# Fitting a nanobody to a helix-turn-helix regulator

The surface covered by this nanobody (VHH) spans helices, loops and nearby strands of its target, a helix-turn-helix transcriptional regulator from Ruoffia. It mixes hydrophobic side chains with polar and charged ones.

Target sequence, possibly one domain of the protein: MSMDHDACANLLKSISHPIRLSLVKVLSDCEEMSVGSIQKVLDLPQSTVSQQLMKLKQVNAVSTRREGTRIYYKLIDHRIKQIIEIL

Starting nanobody: QVQLVESGGGVVQPGRSLRLSCAASGSGSILATMGWYRQAPGKQRELVASIGKYLFRPNYADSVKGRFTISRDNSKNTMYLQMNSLKPEDTAVYYCYARALDVRPGGDGELYVYWGQGTQVTVSS

In silico complex, binder last:
């Protein structure tokens, strides 16, 4: 099937940032992860992690699940997962 | 649960090179940071170099900058330290370390530090 170039370009833009690329790589390495664990693994401020994860959620690259006060993120776009495996 | 095995140490003349390796094993963990410490006789253990898995920002002690290079092969869970222009002052036991997150179900979400057994590097005539 041919690819929608506009949608593909937007997908690629969503991960064309060092921090967002790192976020999707972390989430490709495990099923889901809390914001707290992600910030510890990447050694980044929570606000930075949260802001960048929200950008990924806006393009449906990731999904969220709440458990009490914790928010868990999961990589759900299989194309991003395949791109990360090439890199 | 994470095991680290160093190799590549030995005895060399000043000005020569050595390459240390640290192979990591153990399932269910993300090795967020790996690095090297060294301990010379009668001295405290000191950081030599470290590197992250996701954001590649190598960090070096001032005494080794420009001479040592840390690198990481994530596909083999192996980290390397290329040591060039070795000096007698570099003589020490070199320890691999890792900061790891247990990602298995039931994990507590905390990072833990693991150490290798050490490998001797001796620089002398």
């Amino acid at each position: 099937m041919s690819m929608d170039h506009d949608a593909c370009a937007n997908l690629l833009k969503s991960i064309s940032h060092p921090i967002r690329l790192s976020l999707v790589k972390v989430l490709s390495d495990c099923e889901e992860m809390s914001v707290g664990s992600i910030q510890k693994v990447l050694d980044l401020p929570q606000s930075t992690v949260s802001q960048q994860l929200m950008k990924l959620k806006q393009v449906n690259a990731v999904s969220t699940r709440r458990e009490g006060t914790r928010i868990y993120y999961k990589l759900i776009d299989h194309r991003i997962k395949q791109i990360i495996e090439i890199l | 649960q994470v095991q680290l095995v160093e190799s590549g140490g030995g005895v060399v003349q000043p000005g020569r090179s050595l390459r240390l390796s640290c192979a990591a094993s153990g399932s269910g963990s993300i090795l967020a940071t790996m690095g090297w410490y060294r301990q010379a006789p009668g001295k405290q253990r000191e950081l030599v170099a470290s590197i992250g898995k996701y954001l590649f920002r190598p960090n070096y002690a001032d005494s080794v900058k420009g001479r040592f290079t840390i690198s990481r092969d994530n596909s083999k869970n192996t980290m390397y330290l290329q040591m060039n222009s070795l000096k007698p002052e570099d003589t020490a036991v070199y320890y691999c370390y890792a900061r790891a997150l247990d990602v298995r179900p039931g994990g507590d979400g905390e990072l833990y530090v693991y150490w290798g057994q050490g490998t001797q590097v001796t620089v002398s005539s």

All structures and outcomes here are computed predictions, and none has been confirmed by experiment. Residues are numbered sequentially along each chain, without an antibody numbering scheme. Every swap is in the binder, and each variant is built on and compared with the current lead, the best design so far.

## Variant 1

Is L55S+G109Y predicted to reduce the binder's affinity for the target? No, affinity seems steady, and the starting design remains the lead.

In CDR2, L55 rests against the target's S22 and L44, contacts the smaller serine gives up. In CDR3, G109 only grazes the target, whereas tyrosine lies against its C30 and M33 and makes a backbone hydrogen bond to its S37. The binder also shifts, gaining hydrogen bonds through R99 and D108 but losing packing at A32, L101 and V103. Gains and losses may cancel.

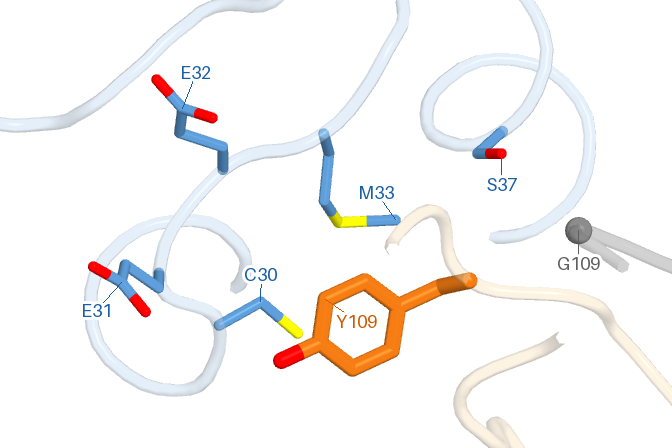
G109Y near target residues C30, M33 and S37, with the old side chain gray, the new one orange and the target's residues blue. The close-ups each come from a single predicted structure, whose polar contacts are dashed; some don't hold up in repeat predictions, and the text doesn't count them.

## Variant 2

Is predicted binding lower or higher after R57I? Neither; it is essentially the same, so the lead stands.

Neither arginine nor isoleucine holds a lasting contact with the target from this CDR2 position, which probably explains why removing the charge matters so little.

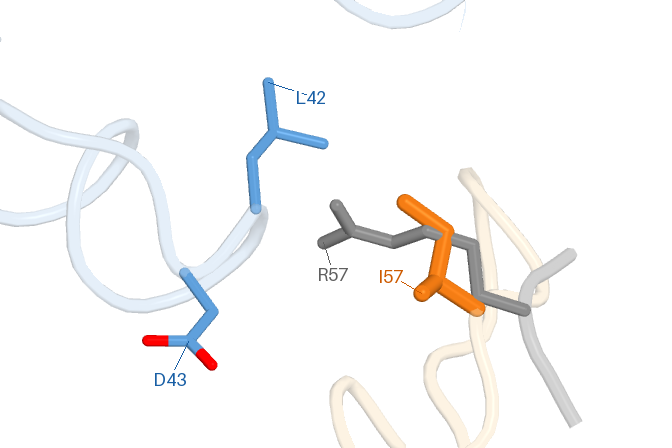
R57I beside target residues L42 and D43.

## Variant 3

What is the predicted binding outcome of I30R+V103Y+G109A? A reduction, and the swaps are dropped.

I30 in CDR1 brushes the target's D29, M33 and V41, while arginine finds no stable partner. In CDR3, Y103 touches the target's C30 as valine does, and A109 adds a backbone hydrogen bond to the target's S37. The binder's D108 gains polar contacts, but its A32 and L101 lose their packing on the target's V41 and M33, respectively. That hydrophobic loss may outweigh the gains, though no single swap can be blamed.

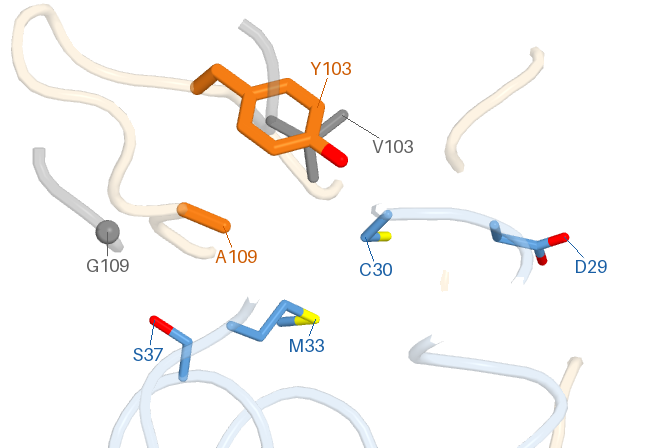
G109A and V103Y with target residues D29, C30, M33 and S37.

## Variant 4

Does I30V+L55D+V103T weaken or strengthen modelled binding? It weakens it, so the lead is unchanged.

The variant has no reliable docked position, so its contacts cannot be read. The swaps shorten I30, put a charge where L55 meets the target's S22 and L44, and add a hydroxyl where V103 meets the target's C30. Trimming several hydrophobic contacts together is a plausible cause.

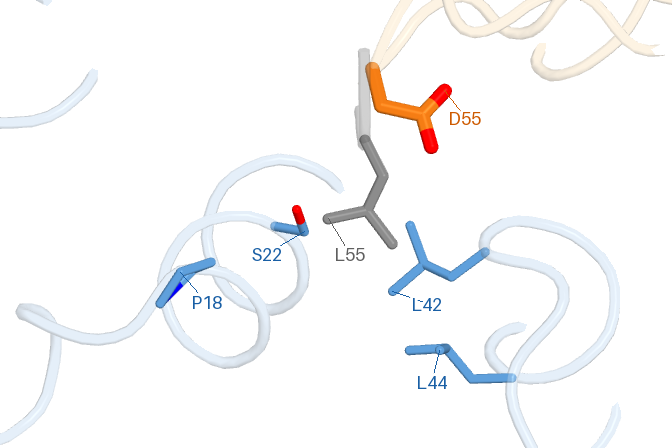
L55D among target residues P18, S22, L42 and L44.

## Variant 5

How is I30V+Y54E+E110T expected to compare with the current lead? Binding is likely impaired, and the variant is set aside.

Again the binder's placement is uncertain. In the lead, Y54 of CDR2 nestles among the target's K25, V26, D29, V41 and L42, hydrogen bonding to D29 through its side chain and to S22 through its backbone. Glutamate removes the ring and could bring a negative charge close to that aspartate. Threonine also cannot reproduce the salt bridge from the binder's E110 to the target's K40. Either loss, or the shorter V30, could contribute.

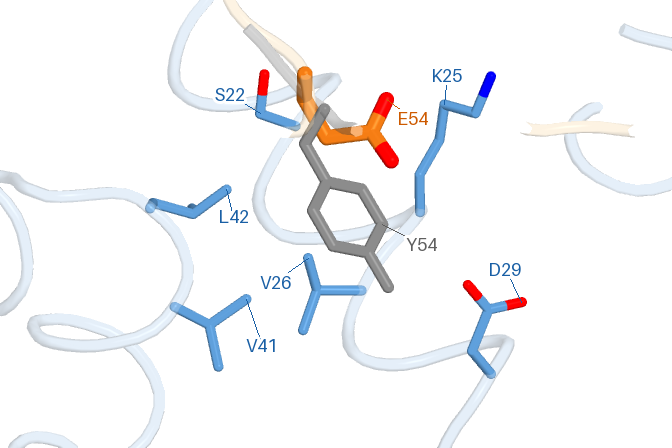
Y54E with target residues S22, K25, V26, D29, V41 and L42.

## Variant 6

What does A32S do to the binder's predicted affinity? It raises it, and this variant becomes the current lead.

Alanine at this CDR1 position sits against the target's V41. Serine keeps that contact and adds a hydrogen bond to the valine's backbone. Nearby, the binder's I30 settles onto the target's D29 and V41, while its L101 trades the target's M33 for S37. The lone swap earns the credit, probably because serine supplies a hydroxyl with little extra bulk.

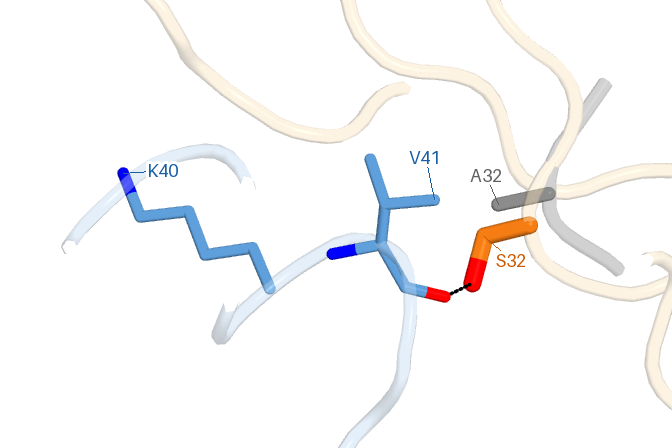
A32S next to target residues K40 and V41.

## Variant 7

Is Y54R+V103K expected to reduce affinity? Yes, it seems to fall sharply, and the A32S design stays ahead.

No dependable binding arrangement emerges. Arginine might seem a partner for the target's D29, but it replaces a ring that fits against the target's V26, V41 and L42. Lysine adds another charge where the binder's V103 touches the target's C30. Both may suit these nonpolar contacts poorly.

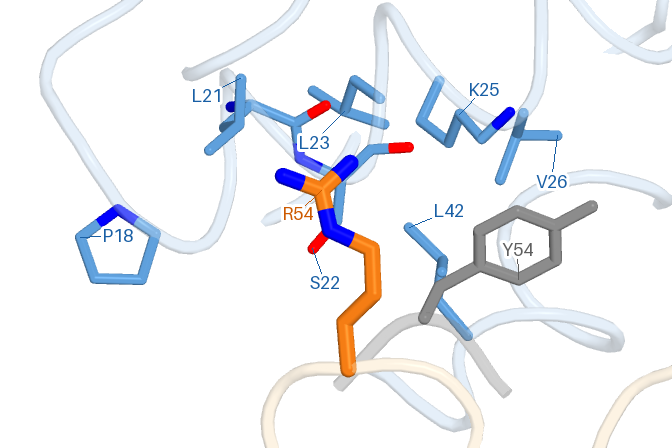
Y54R laid onto the earlier design's pose, near target residues S22, K25, V26 and L42.

## Variant 8

Is modelled binding lower or higher after S32E+L101P? Much lower, so neither swap is kept.

The complex is too uncertain to show new contacts. Glutamate is long and charged for the spot where the binder's S32 meets the target's V41. Proline removes the reach of L101, in CDR3, toward the target's S37 and V41, and it constrains the loop's backbone. Both swaps thus threaten the packing around the same valine.

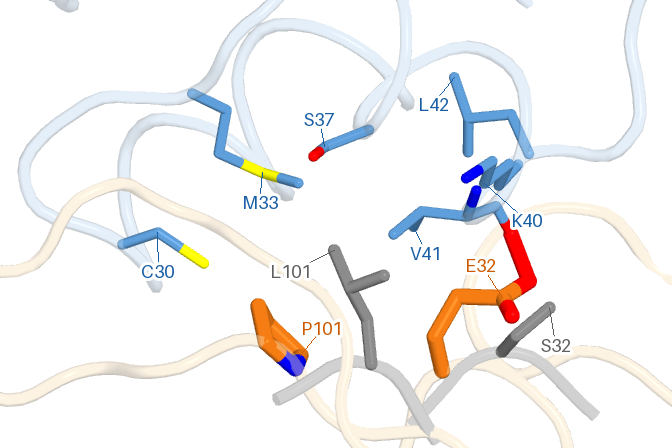
L101P and S32E with target residues M33, S37, K40, V41 and L42.

## Variant 9

What binding outcome is predicted for G52H+V103L+V113D? An improvement, and all three swaps pass into the current lead.

G52 in CDR2 has no persistent contact, whereas histidine hydrogen bonds to the backbone of the target's V41 and leans on its L42. In CDR3, L103 exchanges valine's contact with the target's C30 for a light touch on M33, and position 113 stays clear of the target before and after.

Elsewhere, the binder's I30, L101 and D108 gain contacts with the target's M33, K40 and S34, respectively, while S32 loses its hydrogen bond and I30 and L55 each shed some packing. Histidine, with a ring that can both pack and donate a hydrogen bond, is the likeliest contributor, but it is not tested alone.

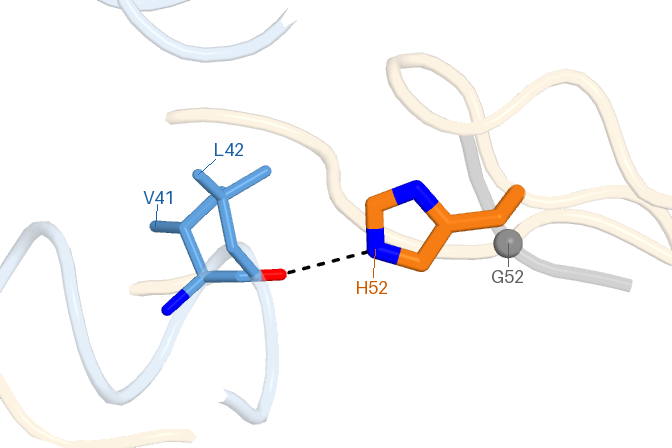
G52H beside target residues V41 and L42.

## Variant 10

Is F56Y+G107L+E110W predicted to weaken or strengthen binding? Neither; it holds steady, and the lead is retained.

F56 in CDR2 skims the target's K25, and tyrosine makes no lasting contact. Position 107 in CDR3 only brushes the target's R70 and Y72, as glycine or leucine. Tryptophan gives up the salt bridge from E110 to the target's K40 without a replacement, suggesting that this charge pair is dispensable here.

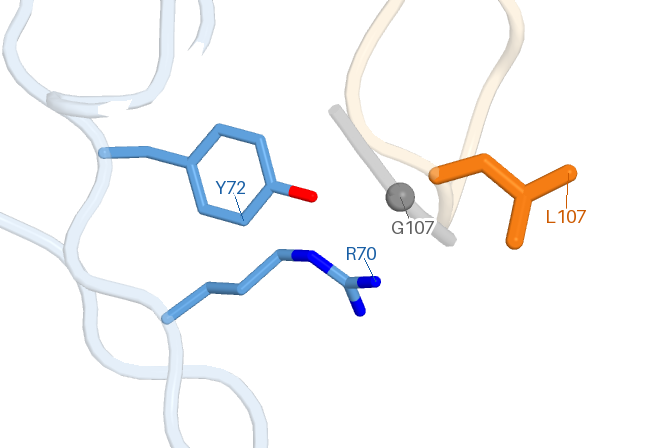
G107L near target residues R70 and Y72.

## Variant 11

How should Y54V+L55S+G107I bind relative to the current lead? Probably far more weakly, so it goes no further.

V54 still touches the target's S22, K25 and L42, but loses tyrosine's hydrogen bonds and its reach to the target's V26, D29 and V41. The neighboring binder residue K53 loses its salt bridge to the target's D29. Contacts regained by the binder's I30 and S32 do not compensate.

Positions 55 and 107 touch only lightly before and after, and the same or similar swaps appear in variants with steady predictions. That points toward Y54V, and suggests a small hydrophobic side chain cannot stand in for the ring.

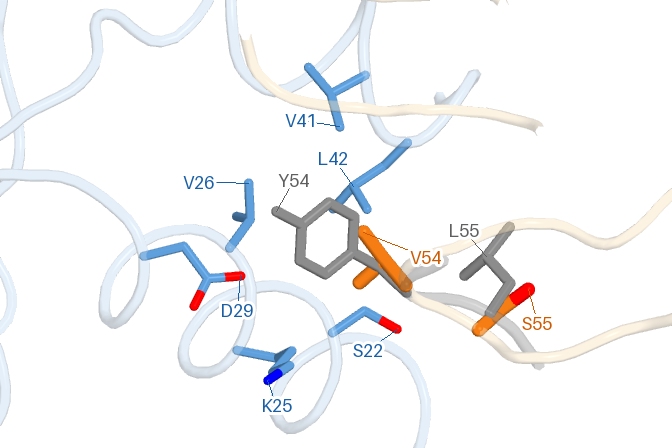
Y54V and L55S with target residues S22, K25, V26, D29, V41 and L42.

## Variant 12

What does Y54K do to expected affinity? It lowers it greatly, and the lead holds.

The binder no longer has a convincing placement, and this time the swap is isolated. Lysine could in principle pair with the target's D29, but its flexible chain lacks a broad face for the target's V26, V41 and L42, and its charge would lie near the target's K25. The site appears to favor tyrosine's combination of a flat ring and a polar tip.

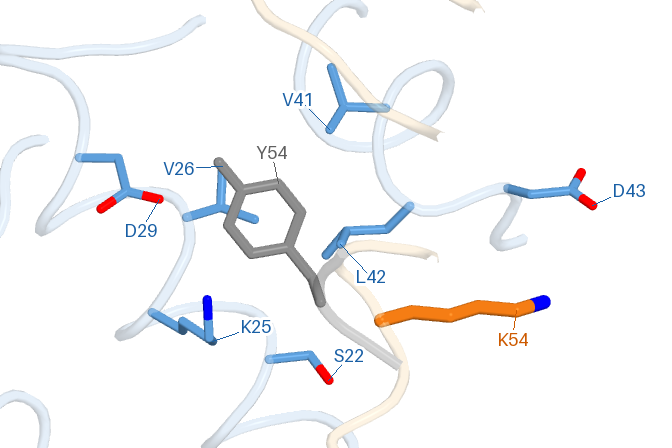
Y54K among target residues K25, V26, D29, V41 and L42.

## Variant 13

Does I30W+F56Y reduce predicted affinity? Yes, it seems to drop steeply, and both swaps are discarded.

The binder's I30 lies on the target's M33 and V41. Tryptophan instead rests against the target's D29 and C30, hydrogen bonding to the backbone of D29. Y56 again loses phenylalanine's faint touch on the target's K25. Since F56Y is tolerated in variant 10, suspicion falls on tryptophan, which may be too bulky for isoleucine's hydrophobic spot.

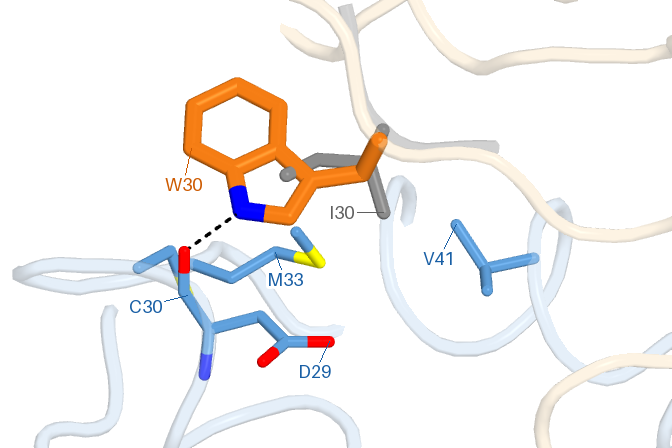
I30W with target residues D29, C30, M33 and V41.

## Variant 14

Is binding expected to be lower or higher after S32T+D108W+E110N? Lower, leaving the lead in place.

In CDR3, D108 hydrogen bonds to the target's S34 and forms a salt bridge with its R70. Tryptophan keeps only packing against that arginine. N110 merely grazes the target's K40, and T32 loosens serine's contact with the target's V41. The binder's I30 and H52 also lose packing, while its F56 and L103 gain some.

Given variant 10, the loss of aspartate's polar contacts or the disturbance around the target's V41 seems a likelier cause than the swap at 110.

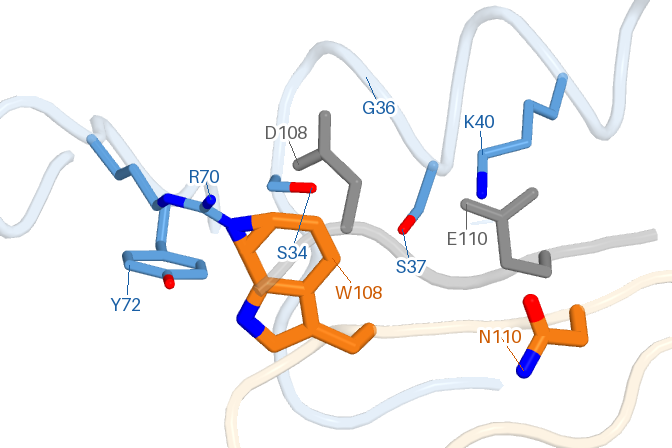
D108W and E110N with target residues S34, S37, K40, R70 and Y72.

## Variant 15

What is the modelled binding outcome of I30L+Y54N+G106S? A large reduction, so nothing carries forward.

No trustworthy arrangement is found. Asparagine can hydrogen bond but cannot cover the surface that Y54 does, consistent with the other replacements there. Leucine also reshapes the contact of I30 with the target's M33 and V41, and serine may restrict CDR3 where the backbone of G106 bonds to the target's R70. Their shares cannot be separated.

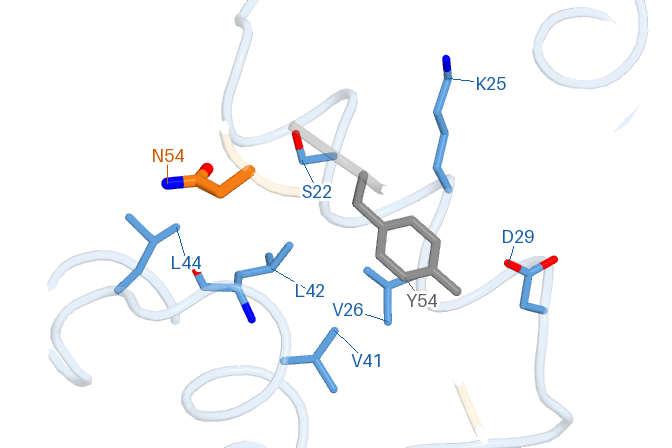
Y54N laid onto the earlier design's pose, near target residues K25, V26, D29, V41 and L42.

## Variant 16

Does F56G+D102R weaken or strengthen predicted binding? It strengthens it, and the pair joins the current lead.

Glycine gives up the faint contact of F56 with the target's K25, and position 102 in CDR3 has no stable partner as aspartate or arginine, so direct contacts do not explain the gain. Elsewhere, the binder's S32 recovers its hydrogen bond to the target's V41, L103 settles on the target's M33, and G107 bonds backbone to backbone with the target's S34. The binder's D108 loses its packing on the target's G36. Either swap may help the loops seat differently.

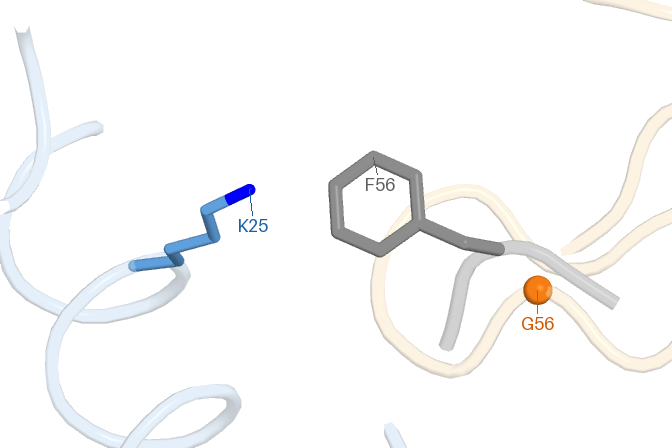
F56G near target residue K25.

## Variant 17

How is H52W+L101S+L103Y expected to fare against the current lead? Binding is likely to be severely impaired, and the lead is kept.

W52 lies against the target's D43, abandoning histidine's hold on the target's V41 and L42. L101 spans the target's M33, S37, K40 and V41, while serine only brushes M33 and V41. Y103 leaves the target's M33 and hardly reaches its E31 and E32. The binder's G107 and D108 also lose hydrogen bonds to the target's S34 and Y72, respectively. The combined loss of close packing probably accounts for the fall.

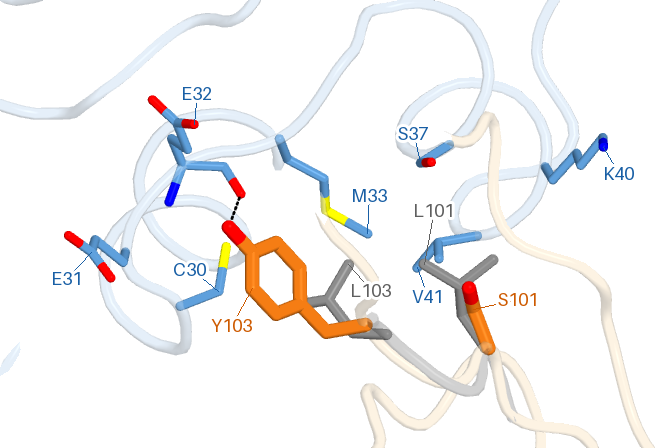
L103Y and L101S with target residues E31, E32, M33, S37, K40 and V41.

## The resulting design

The best design overall is variant 16, carrying A32S+G52H+F56G+D102R+V103L+V113D. It is predicted to bind far better than the starting nanobody, and its interface is modelled with confidence.

Final sequence: QVQLVESGGGVVQPGRSLRLSCAASGSGSILSTMGWYRQAPGKQRELVASIHKYLGRPNYADSVKGRFTISRDNSKNTMYLQMNSLKPEDTAVYYCYARALRLRPGGDGELYDYWGQGTQVTVSS

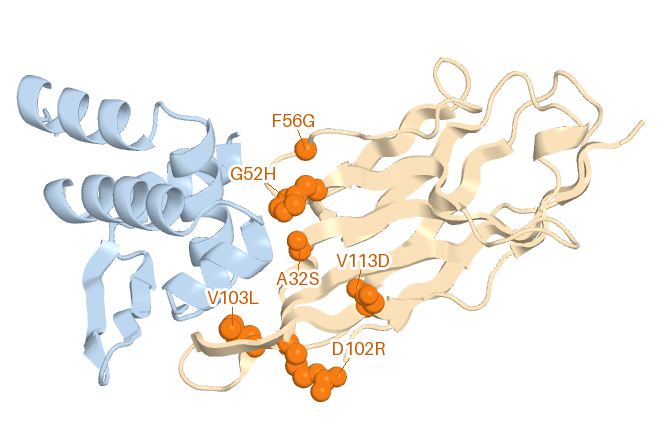
The whole final complex, with the target pale blue, the binder pale orange and the side chains that differ from the start as orange spheres.

## What this target wants from a binder

The predictions favor close packing around the target's V41, supported by well-placed hydrogen bonds. The clearest requirement is tyrosine at binder position 54, with its ring among the target's K25, V26, V41 and L42 and its hydroxyl toward D29. Every variant replacing it is predicted to bind worse, although no other aromatic residue is tried. The binder's K53 pairs with the same aspartate.

At binder positions 32 and 52, the models favor a small serine and a histidine, both able to hydrogen bond to the backbone of the target's V41. Only the serine's benefit is isolated. Medium-sized aliphatic side chains suit binder positions 30, 101 and 103, which together cover the target's M33 and V41.

Further along CDR3, the favored design uses the backbones of G106, G107 and G109 to bond to the target, and an aspartate at 108 to engage the target's S34, R70 and Y72. Binder positions 55, 57 and 110 appear more forgiving, and 56 needs no ring.

The predictions argue against charged or smaller replacements for the binder's Y54. With less certainty, because these swaps come in groups, they also disfavor tryptophan at binder positions 30, 52 and 108, enlarging S32, and replacing L101 with serine or proline.